Point mutations in a minibinder against a cyanobacterial phosphorylase

The target is a phosphorylase from Cyanophyceae, possibly just one domain of it.

Target sequence: MREGIGSSLEIDAILVPQGAEYATVQRACRSSLPVFAIPAGAAVAEYLPRLPLGSWQRVLVMGLCGSLDDRYGIGDVVLYRATISISGRCLECDRELLAGLVGVSPDKDPVLALTSPEVVFRSAAKQQYRQQLGAVVVDMEGQTVQSILAKWGIAVGTIRVVSDDSHHDLPDLSDAFDDRGQLQSWSLVKAVAQDPVAGFRLVQGSLQALRVLDRVARQLN

Starting minibinder: MVSLDEMAKILAQLPKYLKEGVSEETKEKMREALDFYDDEFKDDDPDDEESKIVKALARIRREVLSR

Co-folded model of the target and the binder:
């Protein structure tokens, strides 16, 4: 008999970027653990205080990420060792929680993950961040969540699944986010219309990664 | 990230907003990407939201990528 990872580690809550990621984890996770949707990007900072942070000691962040390194392909499960910002600020994840989570990604060591306030869409930029900062994956809110929760004394672990590889461009989404980190529907259509092959890759990679995310979330039961 | 419903809506609008004639080179790359998707998911039963994406991709194949 195998214990669920969430139960054995006494995780109090799971935080997941809103949208398809949240819907996937919420549907898959049948434990008594509450799952909360959070905004992507910098907007998460204003949102987190609305959650019952004072009652939590251990939190798991789950979702998707982009790859900055050829060793990490679409569908790969990654466990964060630390986050690093564009400016090079590095925050280590909780070591005790991390040690309990290593079985989720047995074939790969925990990783350094970039937090970027903007989508990293050009493959050249992905390679440049890998070379300059040593990060091998990227998301939009990881360090923001980690740093805010740390002020409350909350230990954070992060599990993500790669949705885009390091050698293909995403659509140019640079104009797509508003002040609150919400994607504008017209801007998304425009970006995909300008590079429909990149758009198809993004859809396909996201669906593939969401299937893996579902499987990982079920392991927490 | 956007929901699967929003993703499907974006894809459903693409035939209307694609620029004047997609090049044959780009069409071939789009076909290759769609063929990979079909192979990856051919044995799966999509849920309601995924079904909307499947339908939107099929429409793009018919209306933009047909020979």
């Amino acid at each position: 008999m195998r214990e669920g990872i969430g139960s054995s580690l006494e995780i109090d809550a799971i935080l997941v970027p809103q949208g398809a990621e949240y819907a996937t984890v919420q549907r898959a996770c049948r434990s008594s653990l509450p799952v909360f949707a959070i905004p992507a990007g910098a907007a998460v900072a204003e949102y987190l205080p609305r959650l019952p942070l004072g009652s939590w000691q251990r939190v798991l962040v789950m979702g998707l990420c982009g790859s900055l390194d050829d060793r990490y392909g679409i569908g790969d499960v990654v466990l964060y060792r630390a986050t690093i910002s564009i400016s090079g600020r590095c925050l280590e994840c909780d070591r005790e929680l991390l040690a309990g989570l290593v079985g989720v990604s047995p074939d790969k060591d925990p990783v350094l993950a970039l937090t970027s306030p903007e989508v990293v869409f050009r493959s050249a930029a992905k390679q440049q961040y890998r070379q300059q900062l040593g990060a091998v994956v990227v998301d939009m809110e990881g360090q923001t969540v980690q740093s805010i929760l740390a002020k409350w004394g909350i230990a954070v672990g992060t599990i993500r699944v790669v949705s885009d590889d390091s050698h293909h461009d995403l659509p140019d989404l640079s104009d797509a986010f508003d002040d609150r980190g919400q994607l504008q529907s017209w801007s998304l259509v425009k970006a995909v219309a300008q590079d429909p092959v990149a758009g198809f890759r993004l859809v396909q990679g996201s669906l593939q990664a969401l299937r893996v995310l579902d499987r990982v979330a079920r392991q927490l039961n | 990230m956007v929901s699967l419903d929003e993703m499907a809506k974006i894809l459903a609008q693409l035939p209307k907003y694609l620029k004047e004639g997609v090049s044959e080179e780009t069409k071939e790359k789009m076909r290759e990407a769609l063929d990979f998707y079909d192979d990856e998911f051919k044995d799966d039963d999509p849920d309601d939201e995924e079904s909307k994406i499947v339908k939107a991709l099929a429409r793009i194949r018919r209306e933009v990528l047909s020979r």

All structures and changes in binding described here come from prediction, and none was measured.

Step 1. F36Q changed a residue in the binder's second helix that only grazed the target's Q204. The modelled interaction got stronger, and the mutation was kept. Glutamine made equally little contact, so the contacts do not explain the gain, though a polar amide may suit this spot beside a target glutamine better than an aromatic ring.

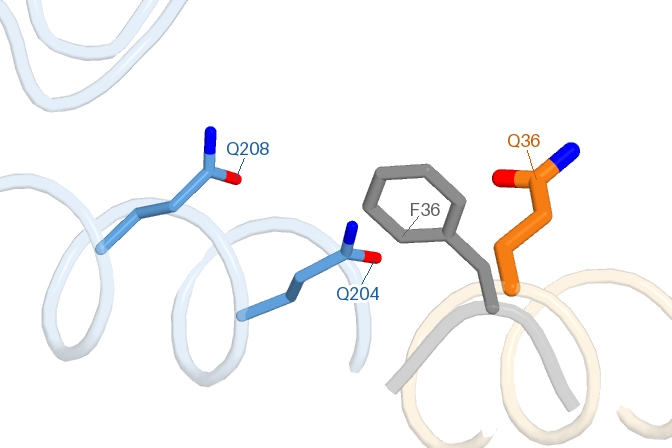
F36Q near target Q204 and Q208, with the old side chain in gray, the new one in orange and target residues in blue. Dashes in these pictures mark polar contacts in a single prediction; the text goes by what most predictions agree on, which may be fewer bonds.

Step 2. Y37I replaced the next residue along, a tyrosine lying against the target's Q204 and L207. This was expected to enhance affinity and became part of the running best. Isoleucine gave up L207 but met F200 and V203 as well as Q204, while binder E40, D44 and D45 gained hydrogen bonds involving backbone atoms with target R211. A compact hydrophobic side chain probably let the helix settle more comfortably.

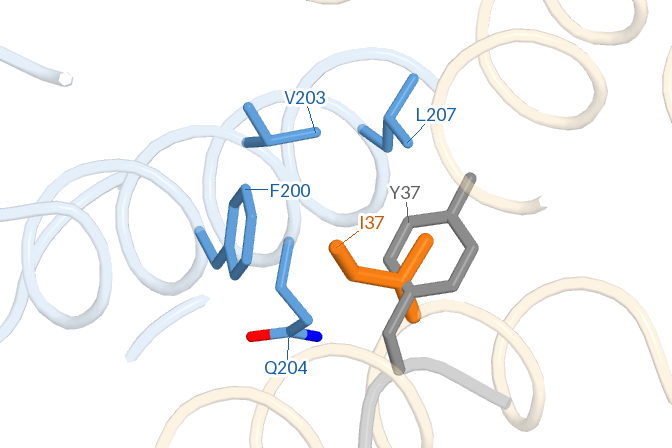
Y37I with target F200, V203, Q204 and L207.

Step 3. M1F altered the binder's first residue, which packed against target A20, E21, S206 and L210 and made backbone hydrogen bonds with Q18 and E21. Predicted affinity fell, so methionine stayed. Phenylalanine merely brushed Q18, G19, E21 and L183, and the hydrogen bonds were gone. A rigid ring seems unable to follow the flexible methionine into this site.

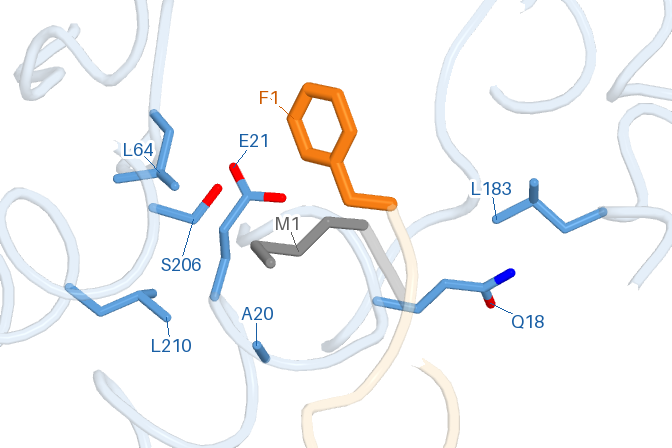
M1F with target Q18, A20, E21, L64, L183, S206 and L210.

Step 4. I10V shortened a side chain in the first helix that rested on target L188 and V189. The modelled interaction was essentially unchanged, and I10 was retained. Valine held both contacts and added S185, suggesting that isoleucine's extra carbon contributed little.

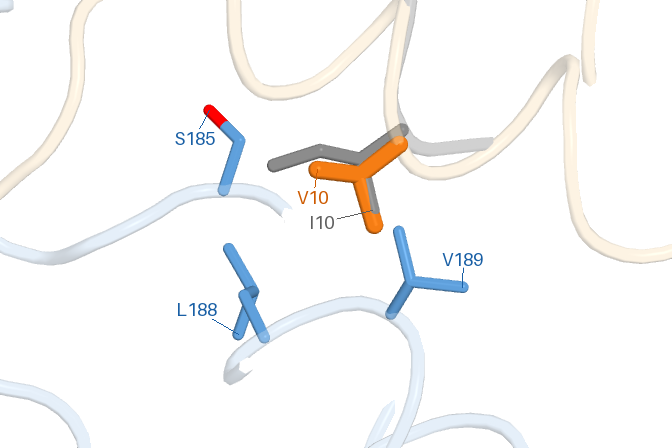
I10V with target S185, L188 and V189.

Step 5. L57Q changed a leucine in the third helix that was in light contact with target F200. The modelled interaction got much weaker, and the mutation was dropped. Glutamine only skimmed V203, and farther away binder L18 lost target P196 while D44 and D45 lost their hydrogen bonds to R211. Such scattered losses suggest that L57 supports the binder's hydrophobic core, where a polar group could disturb how the helices are presented.

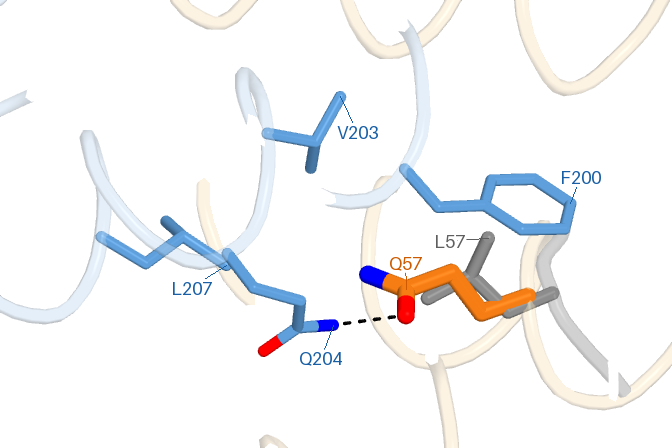
L57Q with target F200, V203, Q204 and L207.

Step 6. E40S removed a glutamate at the end of the second helix that lay against target Q208 and R211 and had a backbone hydrogen bond with the latter. Expected affinity hardly moved, and the running best kept E40. Serine made no lasting contact with the target, so the glutamate's interactions were apparently dispensable, as exposed polar contacts competing with water often are.

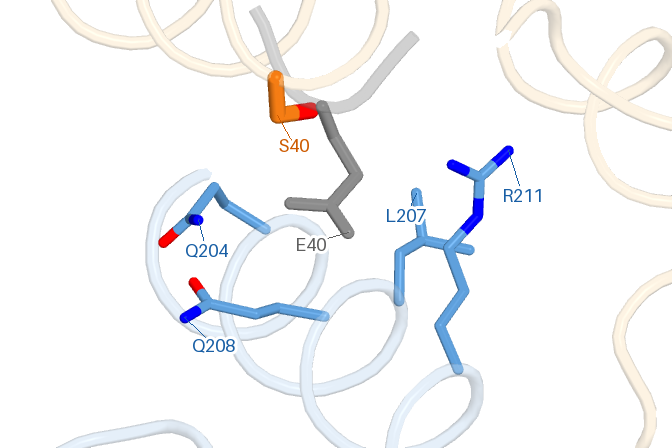
E40S with target Q204, L207, Q208 and R211.

Step 7. A33I+P46L+I53V changed three binder segments at once. A33 in the second helix had packed on target F200, P46 in the following loop had grazed R211, and I53 in the third helix had rested on L207. The combination was expected to enhance affinity, and all three were carried forward. I33 spread across V197, F200, R201 and Q204, whereas L46 stayed marginal and V53 only brushed V203 and L207. Binder Q36 and E40 also gained hydrogen bonds to target Q204 and Q208, respectively. Filling the space around position 33 is a plausible contribution, but this step could not apportion the credit.

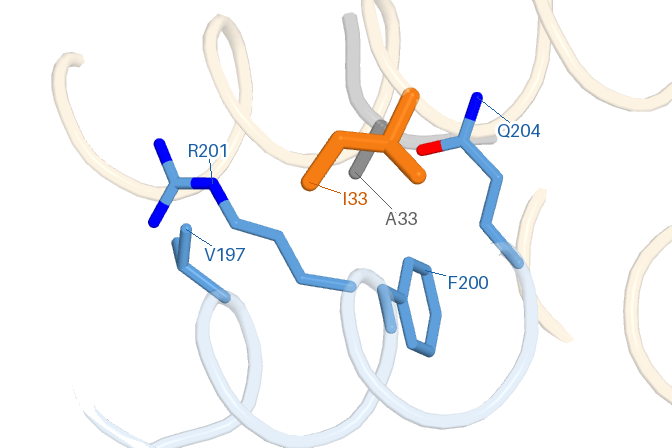
A33I with target V197, F200, R201 and Q204.

Step 8. M7I put a branched side chain into the first helix, where methionine contacted target V203. Predicted binding stayed about level, and the mutation was not adopted. Isoleucine hardly reached V203, and binder L11 lost its hold on it too, so some loosening around this valine appears tolerable.

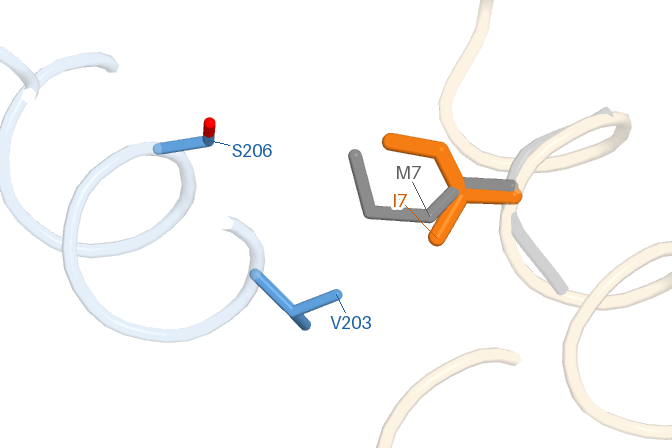
M7I with target V203 and S206.

Step 9. L46P restored the original proline in the binder's loop, replacing a leucine that had only a glancing contact with target R211. The modelled interaction weakened, so L46 remained. Proline had no persistent target contact, binder L4 shifted from L207 and L210 to A20, and binder F41 lost Q208. This reversal showed that leucine was favored over proline in this background. The effect was probably indirect, with proline's restricted backbone altering the loop and the way the binder sat.

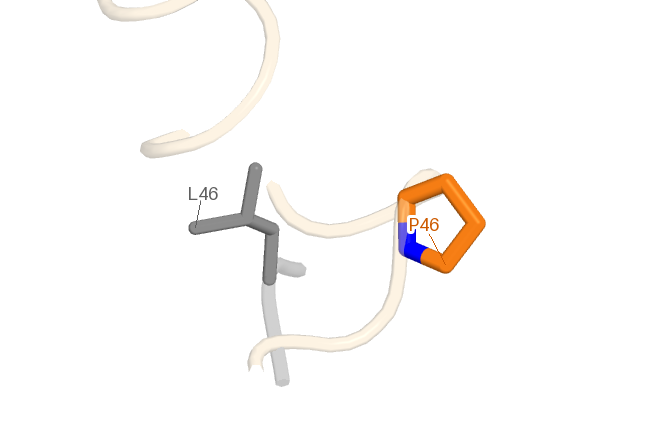
L46P, with the old binder laid onto the new pose and no target residue close enough to be drawn.

Step 10. Q13F exchanged a glutamine in the first helix, which leaned on target V189, for an aromatic residue. No real change in affinity was predicted, and Q13 stayed. The ring made only faint contact with V189, so the added hydrophobic surface seems to have found nothing to cover.

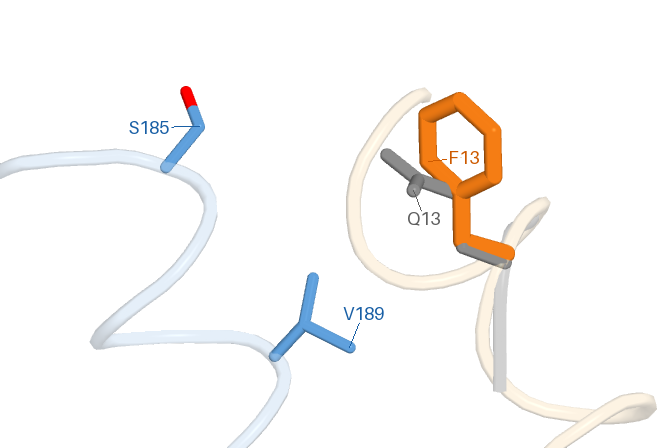
Q13F with target S185 and V189.

Step 11. L4A+Q36R+F41Y involved binder L4, which packed against target L207 and L210, Q36, which hydrogen-bonded to Q204, and F41, which lay on L207, Q208 and R211. The set was expected to reduce affinity and was discarded. Neither A4 nor R36 maintained contact with the target, while Y41 still packed on L207 and R211 and hydrogen-bonded to the backbone of L207 and Q208. The lost leucine packing and the lost bond to Q204 are both reasonable suspects, but they were not separated.

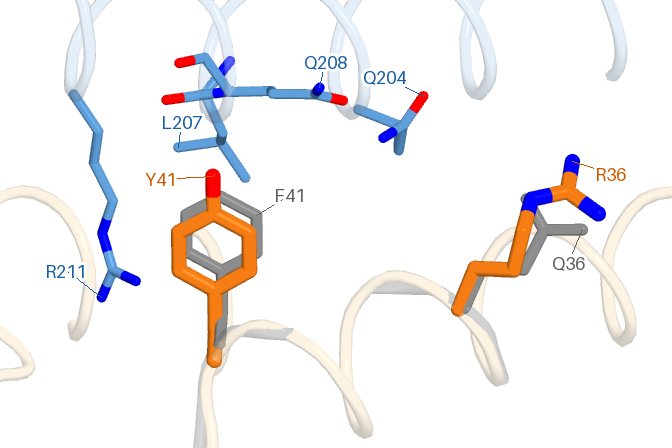
F41Y and Q36R with target Q204, L207, Q208 and R211.

Step 12. M1H returned to the binder's first residue, still packed against target A20, E21, S206 and L210 with a backbone hydrogen bond to E21. The modelled interaction got weaker, and methionine was kept. Histidine left those partners for target A40, and binder D45 lost its salt bridge to R211. Together with M1F, this suggests that the site prefers a slender, flexible chain to a ring, polar or otherwise.

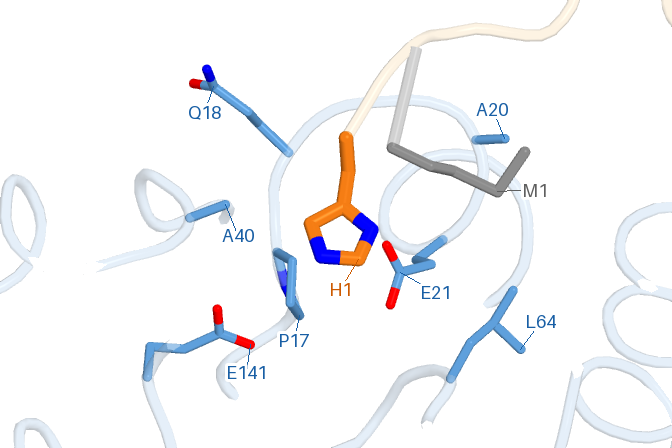
M1H with target P17, Q18, A20, E21, A40, L64 and E141.

Step 13. I33M+L34Y+I37T reworked the second helix, where I33 covered target V197, F200, R201 and Q204, L34 touched F200, and I37 touched Q204. Predicted affinity dropped sharply, and none of the three was kept. Most contacts survived: M33 held V197, F200 and R201, Y34 stayed on F200, and T37 even hydrogen-bonded to Q204, although binder D45 lost its salt bridge to R211. The contacts hardly account for so large a drop. Burying new hydroxyl groups near F200, or crowding the binder's core with tyrosine, may have been costly.

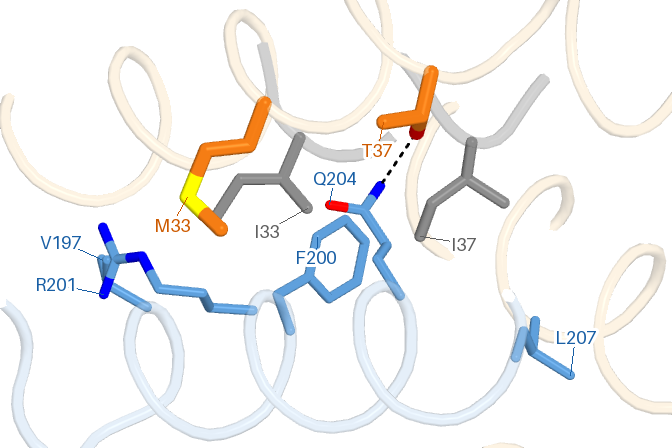
I33M and I37T with target V197, F200, R201, Q204 and L207.

Step 14. L4F+I33G+I37F replaced binder L4, which sat on target L207 and L210, along with I33 on the patch around F200 and I37 on Q204. A large reduction in affinity was expected, and the running best was left as it was. F4 added A20 and F37 added V203 and L207, but G33 barely reached Q204, and the bonds from binder Q36 to Q204 and D45 to R211 disappeared. Glycine both removes packing and destabilizes helices, making it a likely contributor, though the two rings may also have fitted poorly.

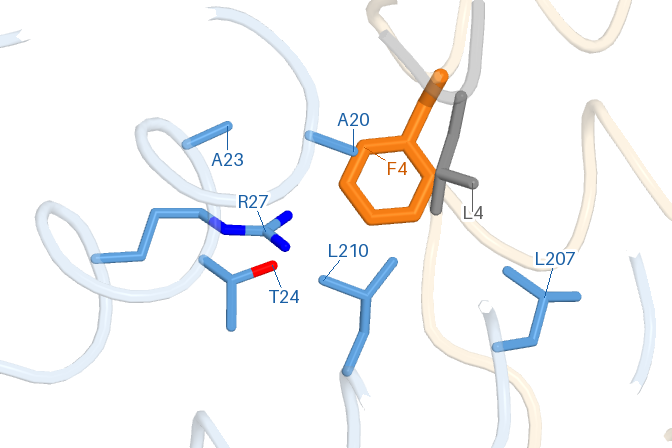
L4F with target A20, A23, T24, R27, L207 and L210.

Step 15. I10T+E40R+F41Y changed binder I10, which rested on target L188 and V189, E40, which hydrogen-bonded to Q208, and F41, which packed on L207, Q208 and R211. The modelled interaction was about as strong as before, and the set was not taken up. T10 held its partners and added V192, R40 only grazed Q208, and Y41 kept L207 and R211 while hydrogen-bonding to the Q208 backbone. Binder D44 took over the R211 salt bridge from D45. Unless effects cancelled here, tyrosine at 41 is tolerable, which points toward L4A or Q36R as the problem in step 11.

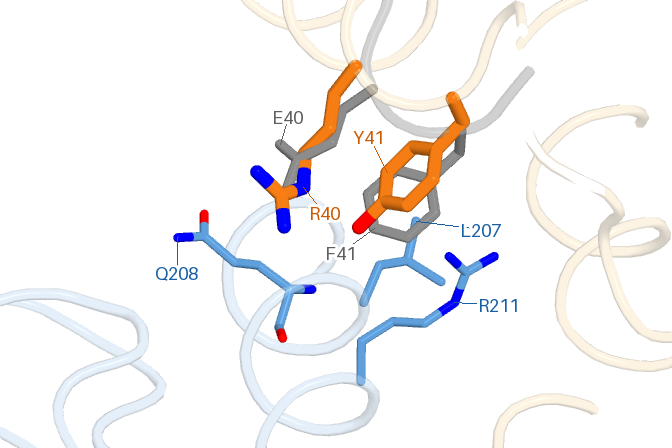
F41Y and E40R with target L207, Q208 and R211.

Step 16. L14M+E40Q+E49Q altered L14 in the first helix, which lay on target V192 and A193, E40, which bonded to Q208, and E49 in the third helix, which just reached target R27. Affinity was predicted to be much the same, so the running best stood. M14 preserved the leucine's contacts and added V189, while Q49 lost touch with the target. Q40 hydrogen-bonded to Q204 and R211 as binder Q36 lost its bond to Q204. This looked like an even exchange, with neither negative charge evidently needed.

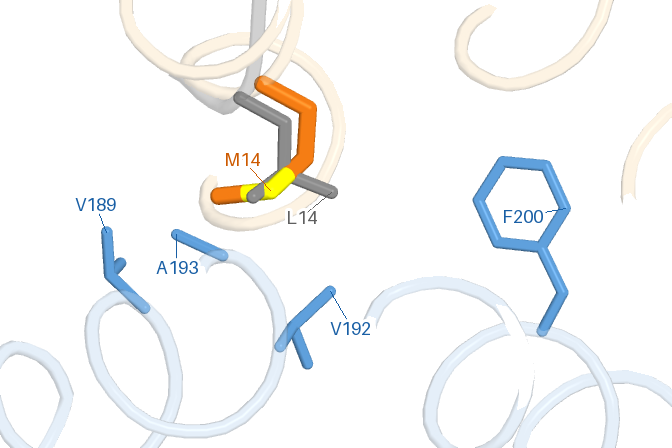
L14M with target V189, V192, A193 and F200.

Step 17. V2E+L11F+I60M replaced V2 near the binder's N-terminus, which brushed target G19 and A20, L11 in the first helix, which touched V203, and I60 in the third, which touched F200. The modelled interaction became far weaker, and the mutations were set aside. E2 lay against L183, F11 reached V192, F200 and V203, and M60 remained on F200, so lost contacts do not explain the result. Crowding around F200 or a charge beside the hydrophobic L183 could be responsible.

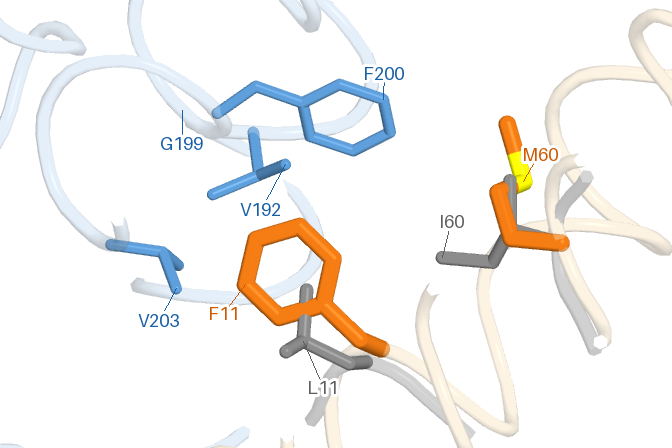
L11F and I60M with target V192, G199, F200 and V203.

Step 18. E40D shortened the binder glutamate that packed against and hydrogen-bonded to target Q208. Expected affinity was little changed, and E40 was retained. Aspartate preserved the hydrogen bond without the packing. Along with the serine, arginine and glutamine variants, this suggests that position 40 accepts a wide range of polar side chains.

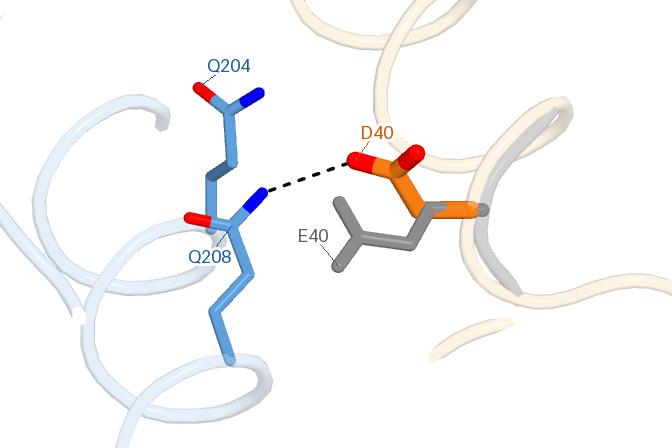
E40D with target Q204 and Q208.

The best design overall was the one from step 7, carrying A33I+F36Q+Y37I+P46L+I53V. Its interface was modelled with confidence, and its predicted binding was far stronger than that of the starting design.

Final sequence: MVSLDEMAKILAQLPKYLKEGVSEETKEKMREILDQIDDEFKDDDLDDEESKVVKALARIRREVLSR

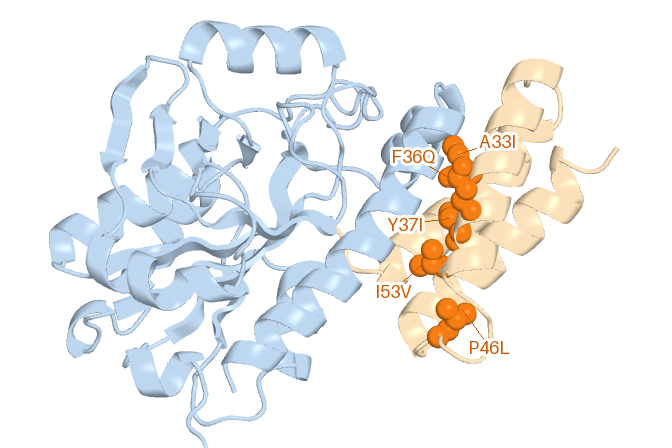
The final complex, with the target in pale blue, the binder in pale orange and the side chains that differ from the start as orange spheres.

For this target, the predictions favor a well-fitted, mostly aliphatic surface over the helical region from L188 to R211. Target F200 is its center, surrounded by binder M30, I33, L34, L57 and I60. Isoleucine is the favored choice at 33, although it was only tested alongside other mutations, and it was preferred to tyrosine at 37. Leucine is favored over glutamine at 57 and over proline at 46, despite little direct contact at either position. The binder's first helix extends the hydrophobic surface, with L4 on target L207 and L210, and I10, L14, Y17 and L18 along L188 to P196. At position 1, the predictions favor flexible methionine between target A20, E21, S206 and L210.

Around the edge, glutamine suits binder position 36 beside target Q204, phenylalanine or tyrosine fits position 41 against L207 and R211, and acidic D45 and E50 pair with R211. Positions 7, 10, 13 and 40 allowed substitution with no predicted gain or loss. The predictions argue against rings at position 1, a polar residue at 57 and proline at 46. Less certainly, since these came in combinations, they also disfavor cutting back 4 or 33 and adding aromatic bulk at 11, 34 or 37, even where that creates new contacts.